Mutating a minibinder against a Hymenobacter STAS/SEC14 domain protein

Target, a STAS/SEC14 domain-containing protein from an unclassified Hymenobacter (possibly just one domain of it): MIFTRKSLYLQYHEPLKLLRWQWQGPLSQARFEEAFQELLFITLHYDVQRWMADTRGLPPLGPQEQAWLSEEWLPEFGLNTAVHHLALILPDSLHNQLILETALHEAHQYDCGLIQFFNCAPAALDWLTRSPDEAELLERQWQLSVGARKQVA

Starting minibinder, 71 residues: FYPIYNSSRAALERALELNREFLEEYIADYDELAEEYARTGDEQVRQDREMIRSLIIAFREFIEFLERQLQ

Folding the sequences together gives this model.
């Protein structure tokens, strides 16, 4: 299942309890907090176990987003979700890479399971899925849906 | 277990407004999937609709919880 939110493209794959997201559009503190609160709600509701965070579209994070992420959001995510595999596709900017790596280093104290960094979506899917065929299916579904929506926009 | 917001009245009112907006968006997604299922009979569309339905129910329950906190 693929659906679009104000700041996110989302894919949920129920057989693996896998949630994939990618940022879209401009950043503000309100948009960032709203999106990450929604991600946390969905993660808890579907009992998501595998997270695929595509941060390549994420605009530069400011100090307020950084503080909120580490102080408010990460503790709730780490303490309350069943996520045991977190694949992070690294952002294009070194600025955001350093912020996200720092936040995930702090997340180890909340026992978030296995955390791995990737340069691309196929590598992340190979790690998260049970077979190359499952990985290819999920990426094709994403490209057909998200690619079409970006062309219309 | 659902996301915990700050217990201040202002924070609860903001959380309530935000989650009501989320609910409206998911109801719209449900309606689109219901129309698509009626046109196609696609089993995957029906399953996606039911996944969104479960999320709508959860948002309604959380909104009711927030409303009780503001009483």
């Amino acid at each position: 299942m693929i659906f679009t939110r104000k700041s996110l493209y989302l894919q949920y794959h129920e057989p693996l309890k896998l949630l994939r997201w990618q940022w879209q559009g401009p950043l503000s503190q309100a948009r960032f907090e709203e999106a990450f609160q929604e991600l946390l709600f969905i993660t808890l509701h579907y009992d998501v176990q595998r997270w695929m965070a595509d941060t390549r579209g994420l605009p530069p994070l400011g100090p307020q987003e950084q503080a909120w992420l580490s102080e408010e959001w990460l503790p709730e995510f780490g303490l309350n979700t069943a996520v045991h595999h977190l694949a992070l596709i690294l952002p294009d900017s070194l600025h955001n890479q350093l912020i996200l790596e720092t936040a995930l280093h702090e997340a180890h104290q909340y026992d978030c399971g296995l955390i791995q960094f990737f340069n691309c979506a196929p590598a992340a899917l190979d790690w998260l899925t049970r077979s190359p065929d499952e990985a290819e299916l999920l990426e094709r579904q994403w490209q057909l849906s998200v690619g079409a929506r970006k062309q219309v926009a | 277990f659902y996301p915990i917001y700050n217990s201040s009245r202002a924070a609860l009112e903001r959380a309530l407004e935000l989650n009501r907006e989320f609910l409206e968006e998911y109801i719209a997604d449900y309606d689109e999937l219901a129309e698509e299922y009626a046109r196609t009979g696609d089993e995957q569309v029906r399953q996606d609709r039911e996944m969104i339905r479960s999320l709508i129910i959860a948002f309604r329950e959380f909104i009711e919880f927030l409303e009780r906190q503001l009483q």

The site combines target strand residues Met1, Phe3, Arg5 and Tyr12 with a helical face that includes Glu34, Glu38, Phe41, His45 and Tyr46. The binder's first helix lies against Phe3, Arg5 and those glutamates, while its second runs from Met1 and Tyr12 across Tyr46 and His45 to Phe41. All structures and outcomes here are computed predictions of the interface, with nothing measured at the bench. Each variant is built on, and compared with, the best design so far, which I call the template. Mutations are always in the binder.

Variant 1. Phe59→Tyr is predicted to bind as strongly as the template. This second-helix ring packs against target Phe41 with or without the hydroxyl, although binder Tyr26 loses its packing on target Glu38. The aromatic contact seems to tolerate a polar tip, and the template stays as it is.

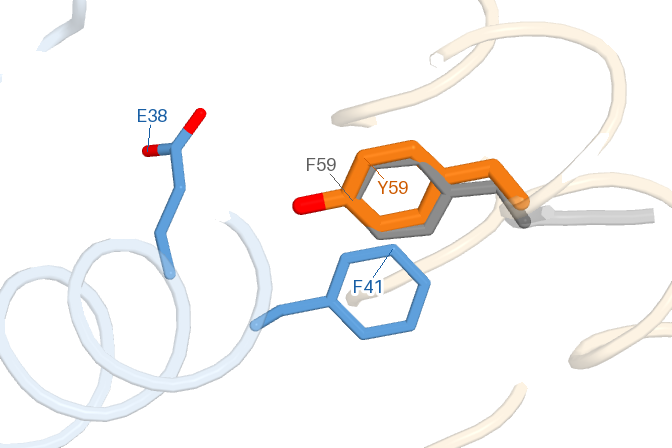
Phe59→Tyr beside target Glu38 and Phe41, with the old side chain in gray, the new one in orange and target residues in blue. These views use one predicted model apiece and draw its polar contacts as dashes; the discussion ignores those that don't recur across predictions.

Variant 2. Phe1→Arg + Tyr26→Asn is worth a look, because it severely impairs predicted binding. No reliable pose emerges. In the template, N-terminal Phe1 rests on target Leu44 and Asn80, while Tyr26 in the first helix packs on target Phe3, Arg5 and Glu38 and hydrogen-bonds to Arg5 and Glu38. Asparagine probably lacks the reach and surface for that job, but either mutation could be responsible.

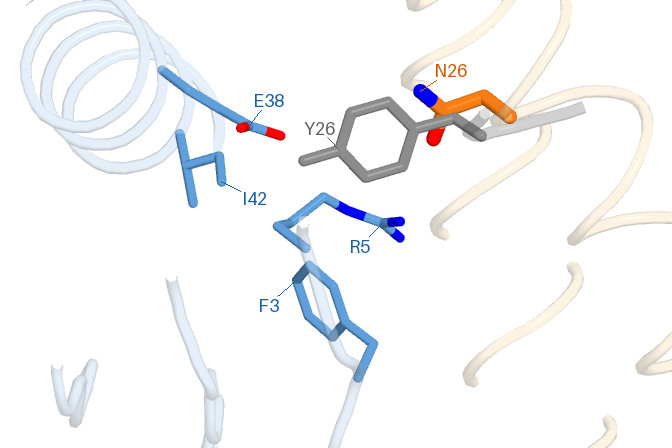
Tyr26→Asn laid onto the template's pose, near target Phe3, Arg5, Glu38 and Ile42.

Variant 3. With Pro3→Phe in place, the binder matches the template in predicted binding. The proline, in the N-terminal loop, has no consistent target contact, whereas the new ring reaches target Gln37 and Glu76. Laying a hydrophobic ring against these polar side chains apparently gains little, and the mutation is not kept.

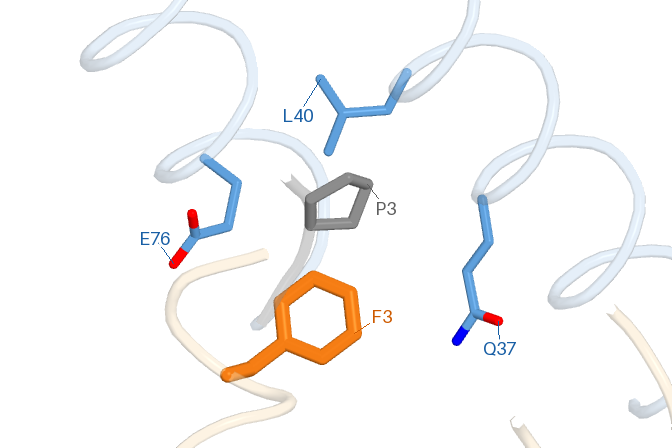
Pro3→Phe near target Gln37, Leu40 and Glu76, with the old binder laid onto the new pose.

Variant 4. The thing to know about Asp29→Val is that it greatly weakens the modelled interaction. Asp29, in the first helix, forms a salt bridge with target Arg5, and the valine version cannot be placed with confidence. Valine offers the arginine no charge partner and is also a mediocre helix former. The lost ion pair is the likeliest explanation.

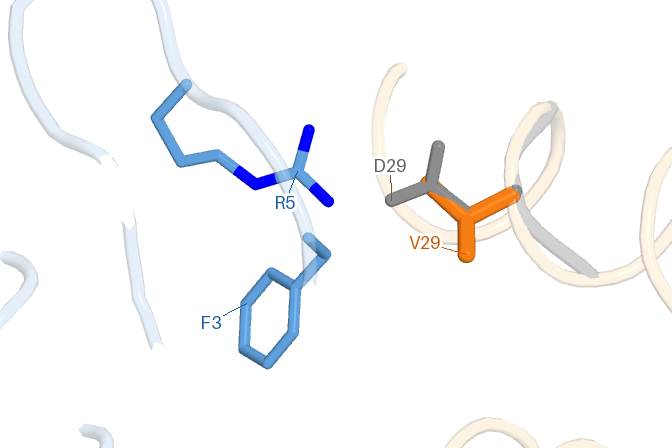
Asp29→Val laid onto the template's pose, beside target Phe3 and Arg5.

Variant 5. If Met51→Leu is made, the binder is expected to bind better. Either side chain at this second-helix position packs among target Met1, Tyr12, Glu14 and Tyr46, with a backbone hydrogen bond to Tyr46. Elsewhere, binder Ile4 picks up target Trp73. Since the local partners are unchanged, I can only infer that the less flexible leucine fits this mostly hydrophobic spot more neatly. This becomes the template.

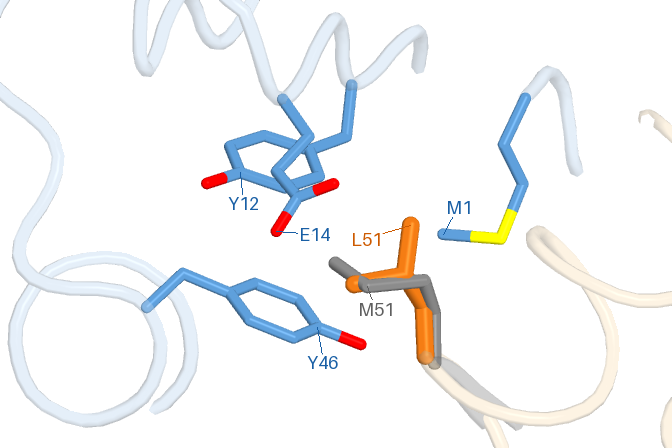
Met51→Leu among target Met1, Tyr12, Glu14 and Tyr46.

Variant 6. Phe22→Arg is predicted to bind far less strongly than the template. The first-helix phenylalanine packs against target Glu38, so arginine might seem a natural partner, yet no dependable pose results. The flat ring may supply a fit that a flexible cation cannot, and target Arg5 nearby could repel the new charge.

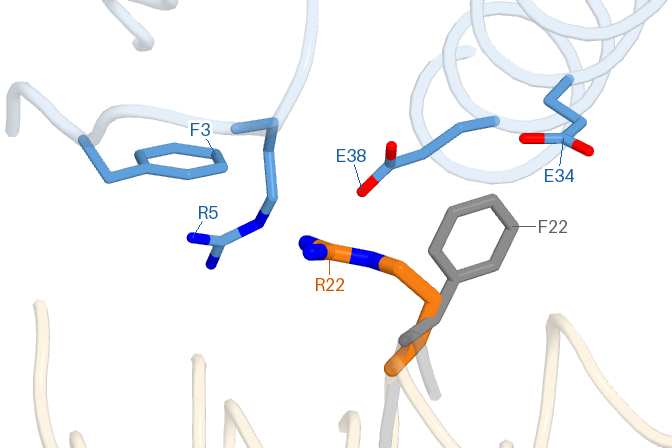
Phe22→Arg laid onto the template's pose, near target Phe3, Arg5, Glu34 and Glu38.

Variant 7. Leu55→Phe deserves a look, because it badly impairs computed binding. Leu55 sits in the middle of the second helix's contact face, against target Phe41, Ile42, His45 and Tyr46, with a backbone hydrogen bond to His45. With phenylalanine the binding mode becomes uncertain. Both residues are hydrophobic, which suggests the ring is too large or the wrong shape for this space.

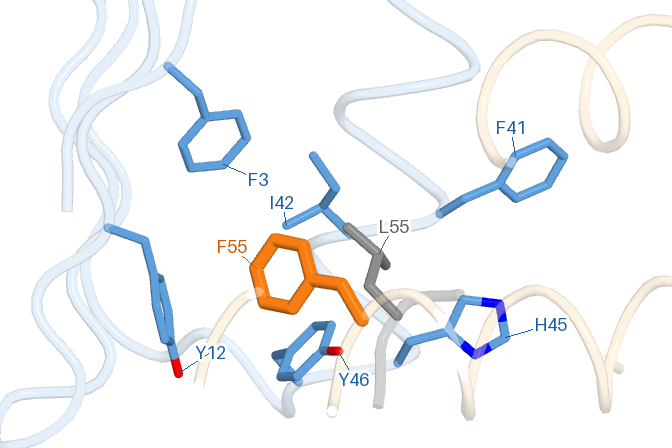
Leu55→Phe with target Phe3, Tyr12, Phe41, Ile42, His45 and Tyr46.

Variant 8. With Tyr2→Phe + Asp29→Phe in place, the binder falls far short of the template in the prediction. It has no convincing pose. Loop residue Tyr2 makes no regular target contact in the template, whereas Asp29 pairs with target Arg5. Variant 4 makes the loss of that salt bridge the main suspect, though Tyr2→Phe is not tested separately.

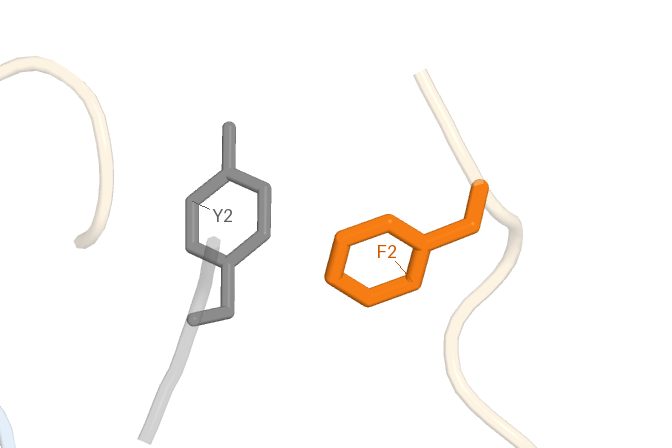
Tyr2→Phe laid onto the template's pose, with no target residue close enough to draw.

Variant 9. The thing to know about Phe62→Tyr is that it leaves the predicted interaction about where it is. Further along the second helix, the new ring packs on target Phe41 as the old one does, while binder Ile4 slips off target Trp73. As at position 59, there appears to be room for a hydroxyl. The template keeps Phe62.

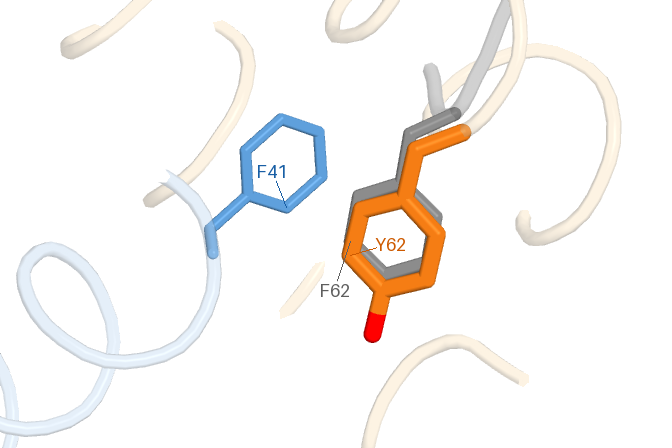
Phe62→Tyr beside target Phe41.

Variant 10. If Asp29→Phe + Phe59→Tyr is made, the binder is expected to bind much worse. The template has Asp29 paired with target Arg5 and Phe59 on target Phe41, but the variant gives no trustworthy pose to compare. Tyr59 alone is neutral in variant 1, on the earlier template, so suspicion again falls on removing the aspartate.

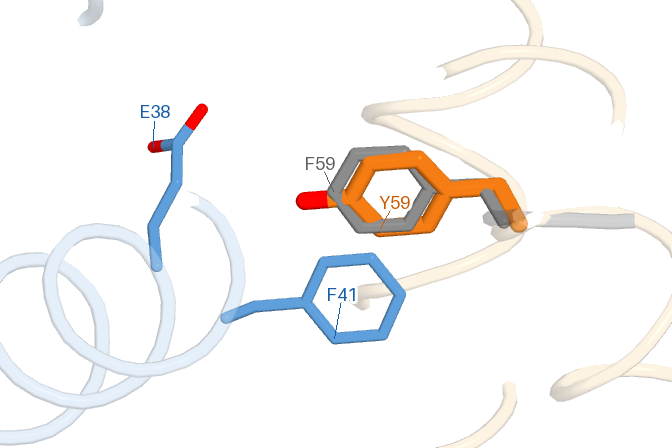
Phe59→Tyr laid onto the template's pose, near target Glu38 and Phe41.

Variant 11. Ser54→Asn is predicted to bind much less strongly than the template. This second-helix serine hydrogen-bonds to target His45, with the backbone also involved, while asparagine only grazes the histidine. A new contact between binder Tyr2 and target Phe41 does not make up for it. Being polar is apparently not enough here: the short hydroxyl seems to have the right geometry.

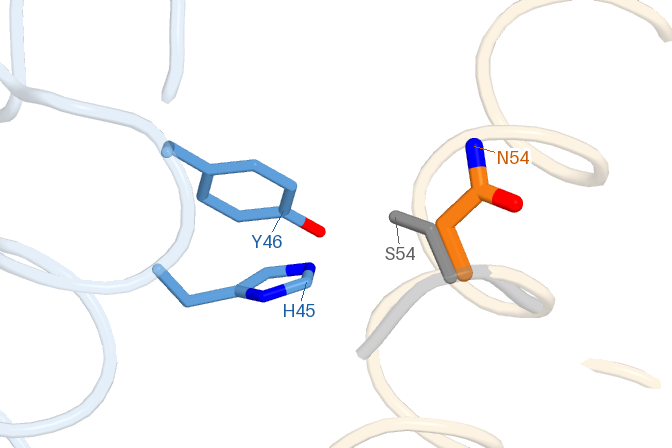
Ser54→Asn beside target His45 and Tyr46.

Variant 12. Leu18→Asp is worth a look, because it hardly moves predicted binding. In the first helix, leucine packing on target Glu34 gives way to an aspartate close to that same negative charge. Binder Glu21 also comes near Glu34, and binder Phe22 now packs on it. Perhaps this edge is exposed enough for water to screen the repulsion. Leu18 stays.

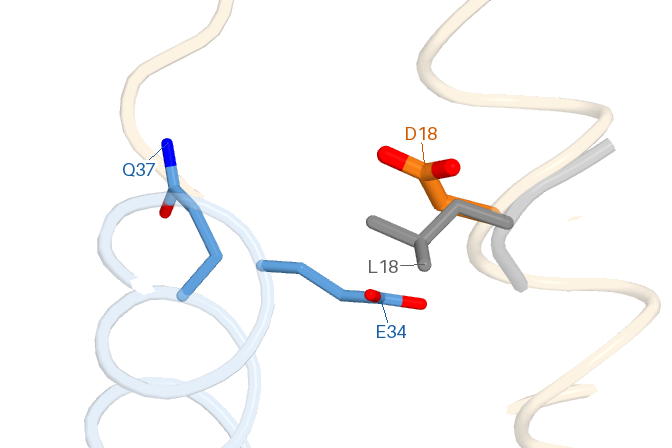
Leu18→Asp near target Glu34 and Gln37.

Variant 13. With Leu51→Trp + Phe59→Lys in place, the binder is predicted to underperform the template by a wide margin. No clear pose is found. Tryptophan may overfill leucine's spot among target Met1, Tyr12, Glu14 and Tyr46, and lysine removes a ring from target Phe41. Both are plausible causes, and this variant cannot separate them.

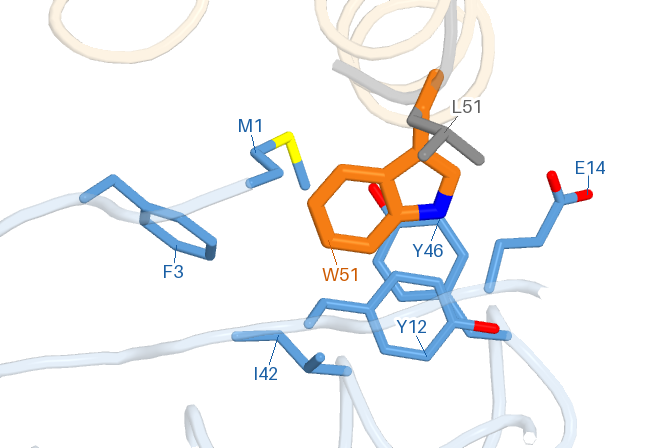
Leu51→Trp laid onto the template's pose, among target Met1, Phe3, Tyr12, Glu14, Ile42 and Tyr46.

Variant 14. The thing to know about Ala15→Gln + Phe59→Tyr is that it strengthens the modelled interaction. First-helix position 15 has no stable target contact before or after, and Tyr59 keeps the packing on target Phe41. Binder Tyr5 gains target Gln37 and Glu72, while binder Ile4 leaves target Trp73. Tyr59's neutral result in variant 1 hints at a role for Gln15, but that was a different template and the glutamine is never tried alone. Both mutations go into the template.

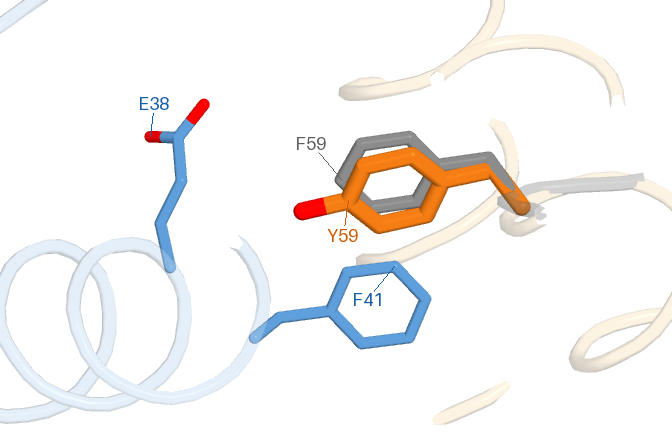
Phe59→Tyr beside target Glu38 and Phe41.

Variant 15. If Ile52→Arg is made, the binder is expected to bind far worse. The second-helix isoleucine packs on target Met1. Arginine instead lies against target Phe3 and brings its positive charge close to target Arg5, and binder Tyr5 loses target Glu72. Giving up a hydrophobic contact while crowding like charges probably accounts for the drop.

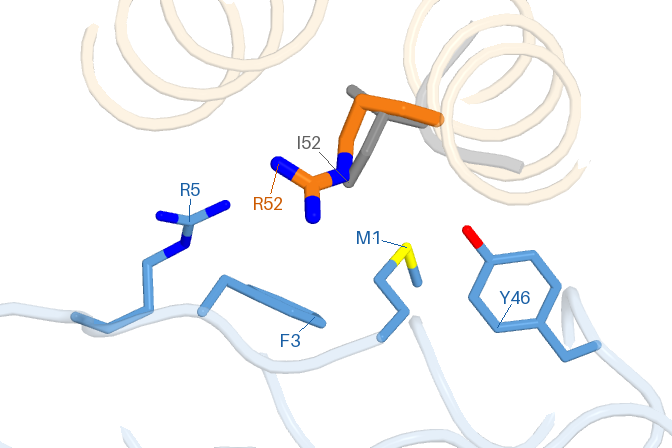
Ile52→Arg near target Met1, Phe3, Arg5 and Tyr46.

Variant 16. Pro3→Trp is predicted to bind about as strongly as the template. The loop proline, which by now rests on target Leu40, is replaced by an indole that hydrogen-bonds to target Glu76. Meanwhile binder Phe1 loses target Asn80, and binder Tyr5 loses target Gln37 and Glu72. The loop seems just to trade contacts, and Pro3 is retained.

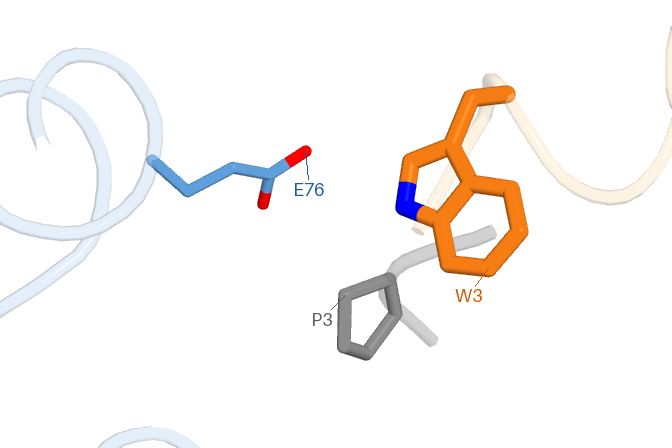
Pro3→Trp beside target Glu76, with the old binder laid onto the new pose.

Variant 17. Leu51→Lys merits a look, because it impairs computed binding. Lysine still packs on target Met1, Tyr12 and Glu14, keeps the backbone hydrogen bond to target Tyr46, and adds a salt bridge to Glu14. However, it no longer packs on Tyr46, and binder Tyr26 loses its hydrogen bond to target Arg5. The ion pair evidently does not repay those losses, so Leu51 stays.

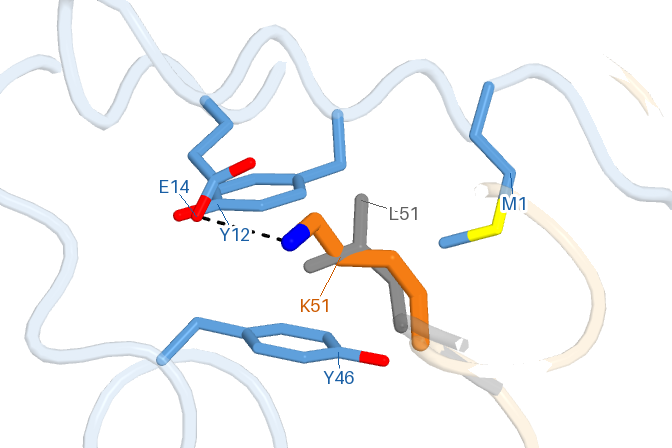
Leu51→Lys among target Met1, Tyr12, Glu14 and Tyr46.

Variant 18. With Ile57→Glu in place, the binder outperforms the template in predicted binding. Neither residue at this second-helix position has a lasting target contact. Elsewhere, binder Phe1 loses target Asn80 and binder Tyr5 loses target Glu72, so the contacts do not explain the gain. Glutamate may simply suit an exposed helix surface better than isoleucine. The mutation is kept.

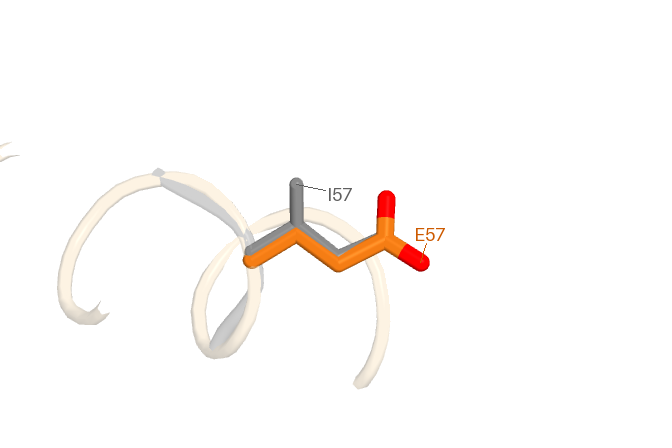
Ile57→Glu, with no target residue close enough to draw.

The best design overall is variant 18, which carries Ala15→Gln + Met51→Leu + Ile57→Glu + Phe59→Tyr: FYPIYNSSRAALERQLELNREFLEEYIADYDELAEEYARTGDEQVRQDRELIRSLIEAYREFIEFLERQLQ

It is predicted to bind far better than the starting design, with a confidently modelled interface. In this model binder Gln15 does hydrogen-bond to target Gln37, while binder Tyr2 and Pro3 rest on target Phe41 and Glu76, respectively.

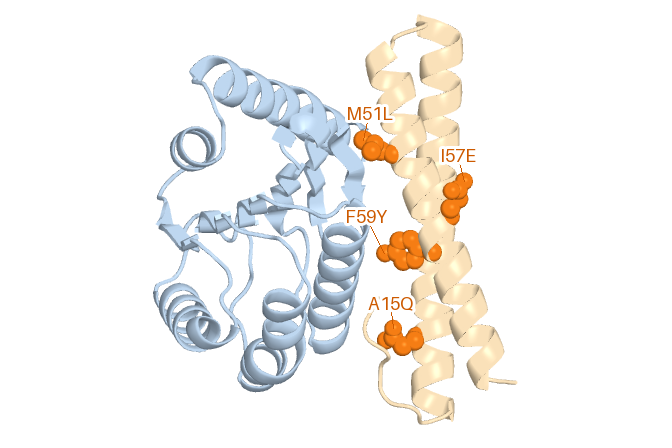
The whole final complex, with the target in pale blue, the binder in pale orange and the side chains that differ from the start as orange spheres.

So what does this target want? On the binder's first helix, the predictions favor Asp29 as a charge partner for target Arg5, the Phe22 ring against target Glu38, and probably Tyr26 linking the two target residues, although Tyr26 is only changed as part of a pair. On the second helix they favor aliphatic side chains of modest size: Leu51 by target Tyr12 and Tyr46, Ile52 on target Met1, and Leu55 between target Phe41 and Tyr46. Target His45 is best served by the small hydroxyl of Ser54, and target Phe41 accepts either phenylalanine or tyrosine at binder positions 59 and 62. Away from the interface, glutamate is preferred to isoleucine at 57.

The predictions argue against removing the acid at binder position 29, enlarging 54 or 55, and putting positive charges at 22, 51 or 52, even where a target glutamate is within reach. Binder positions 3 and 18 tolerate the changes tried, but gain nothing from them.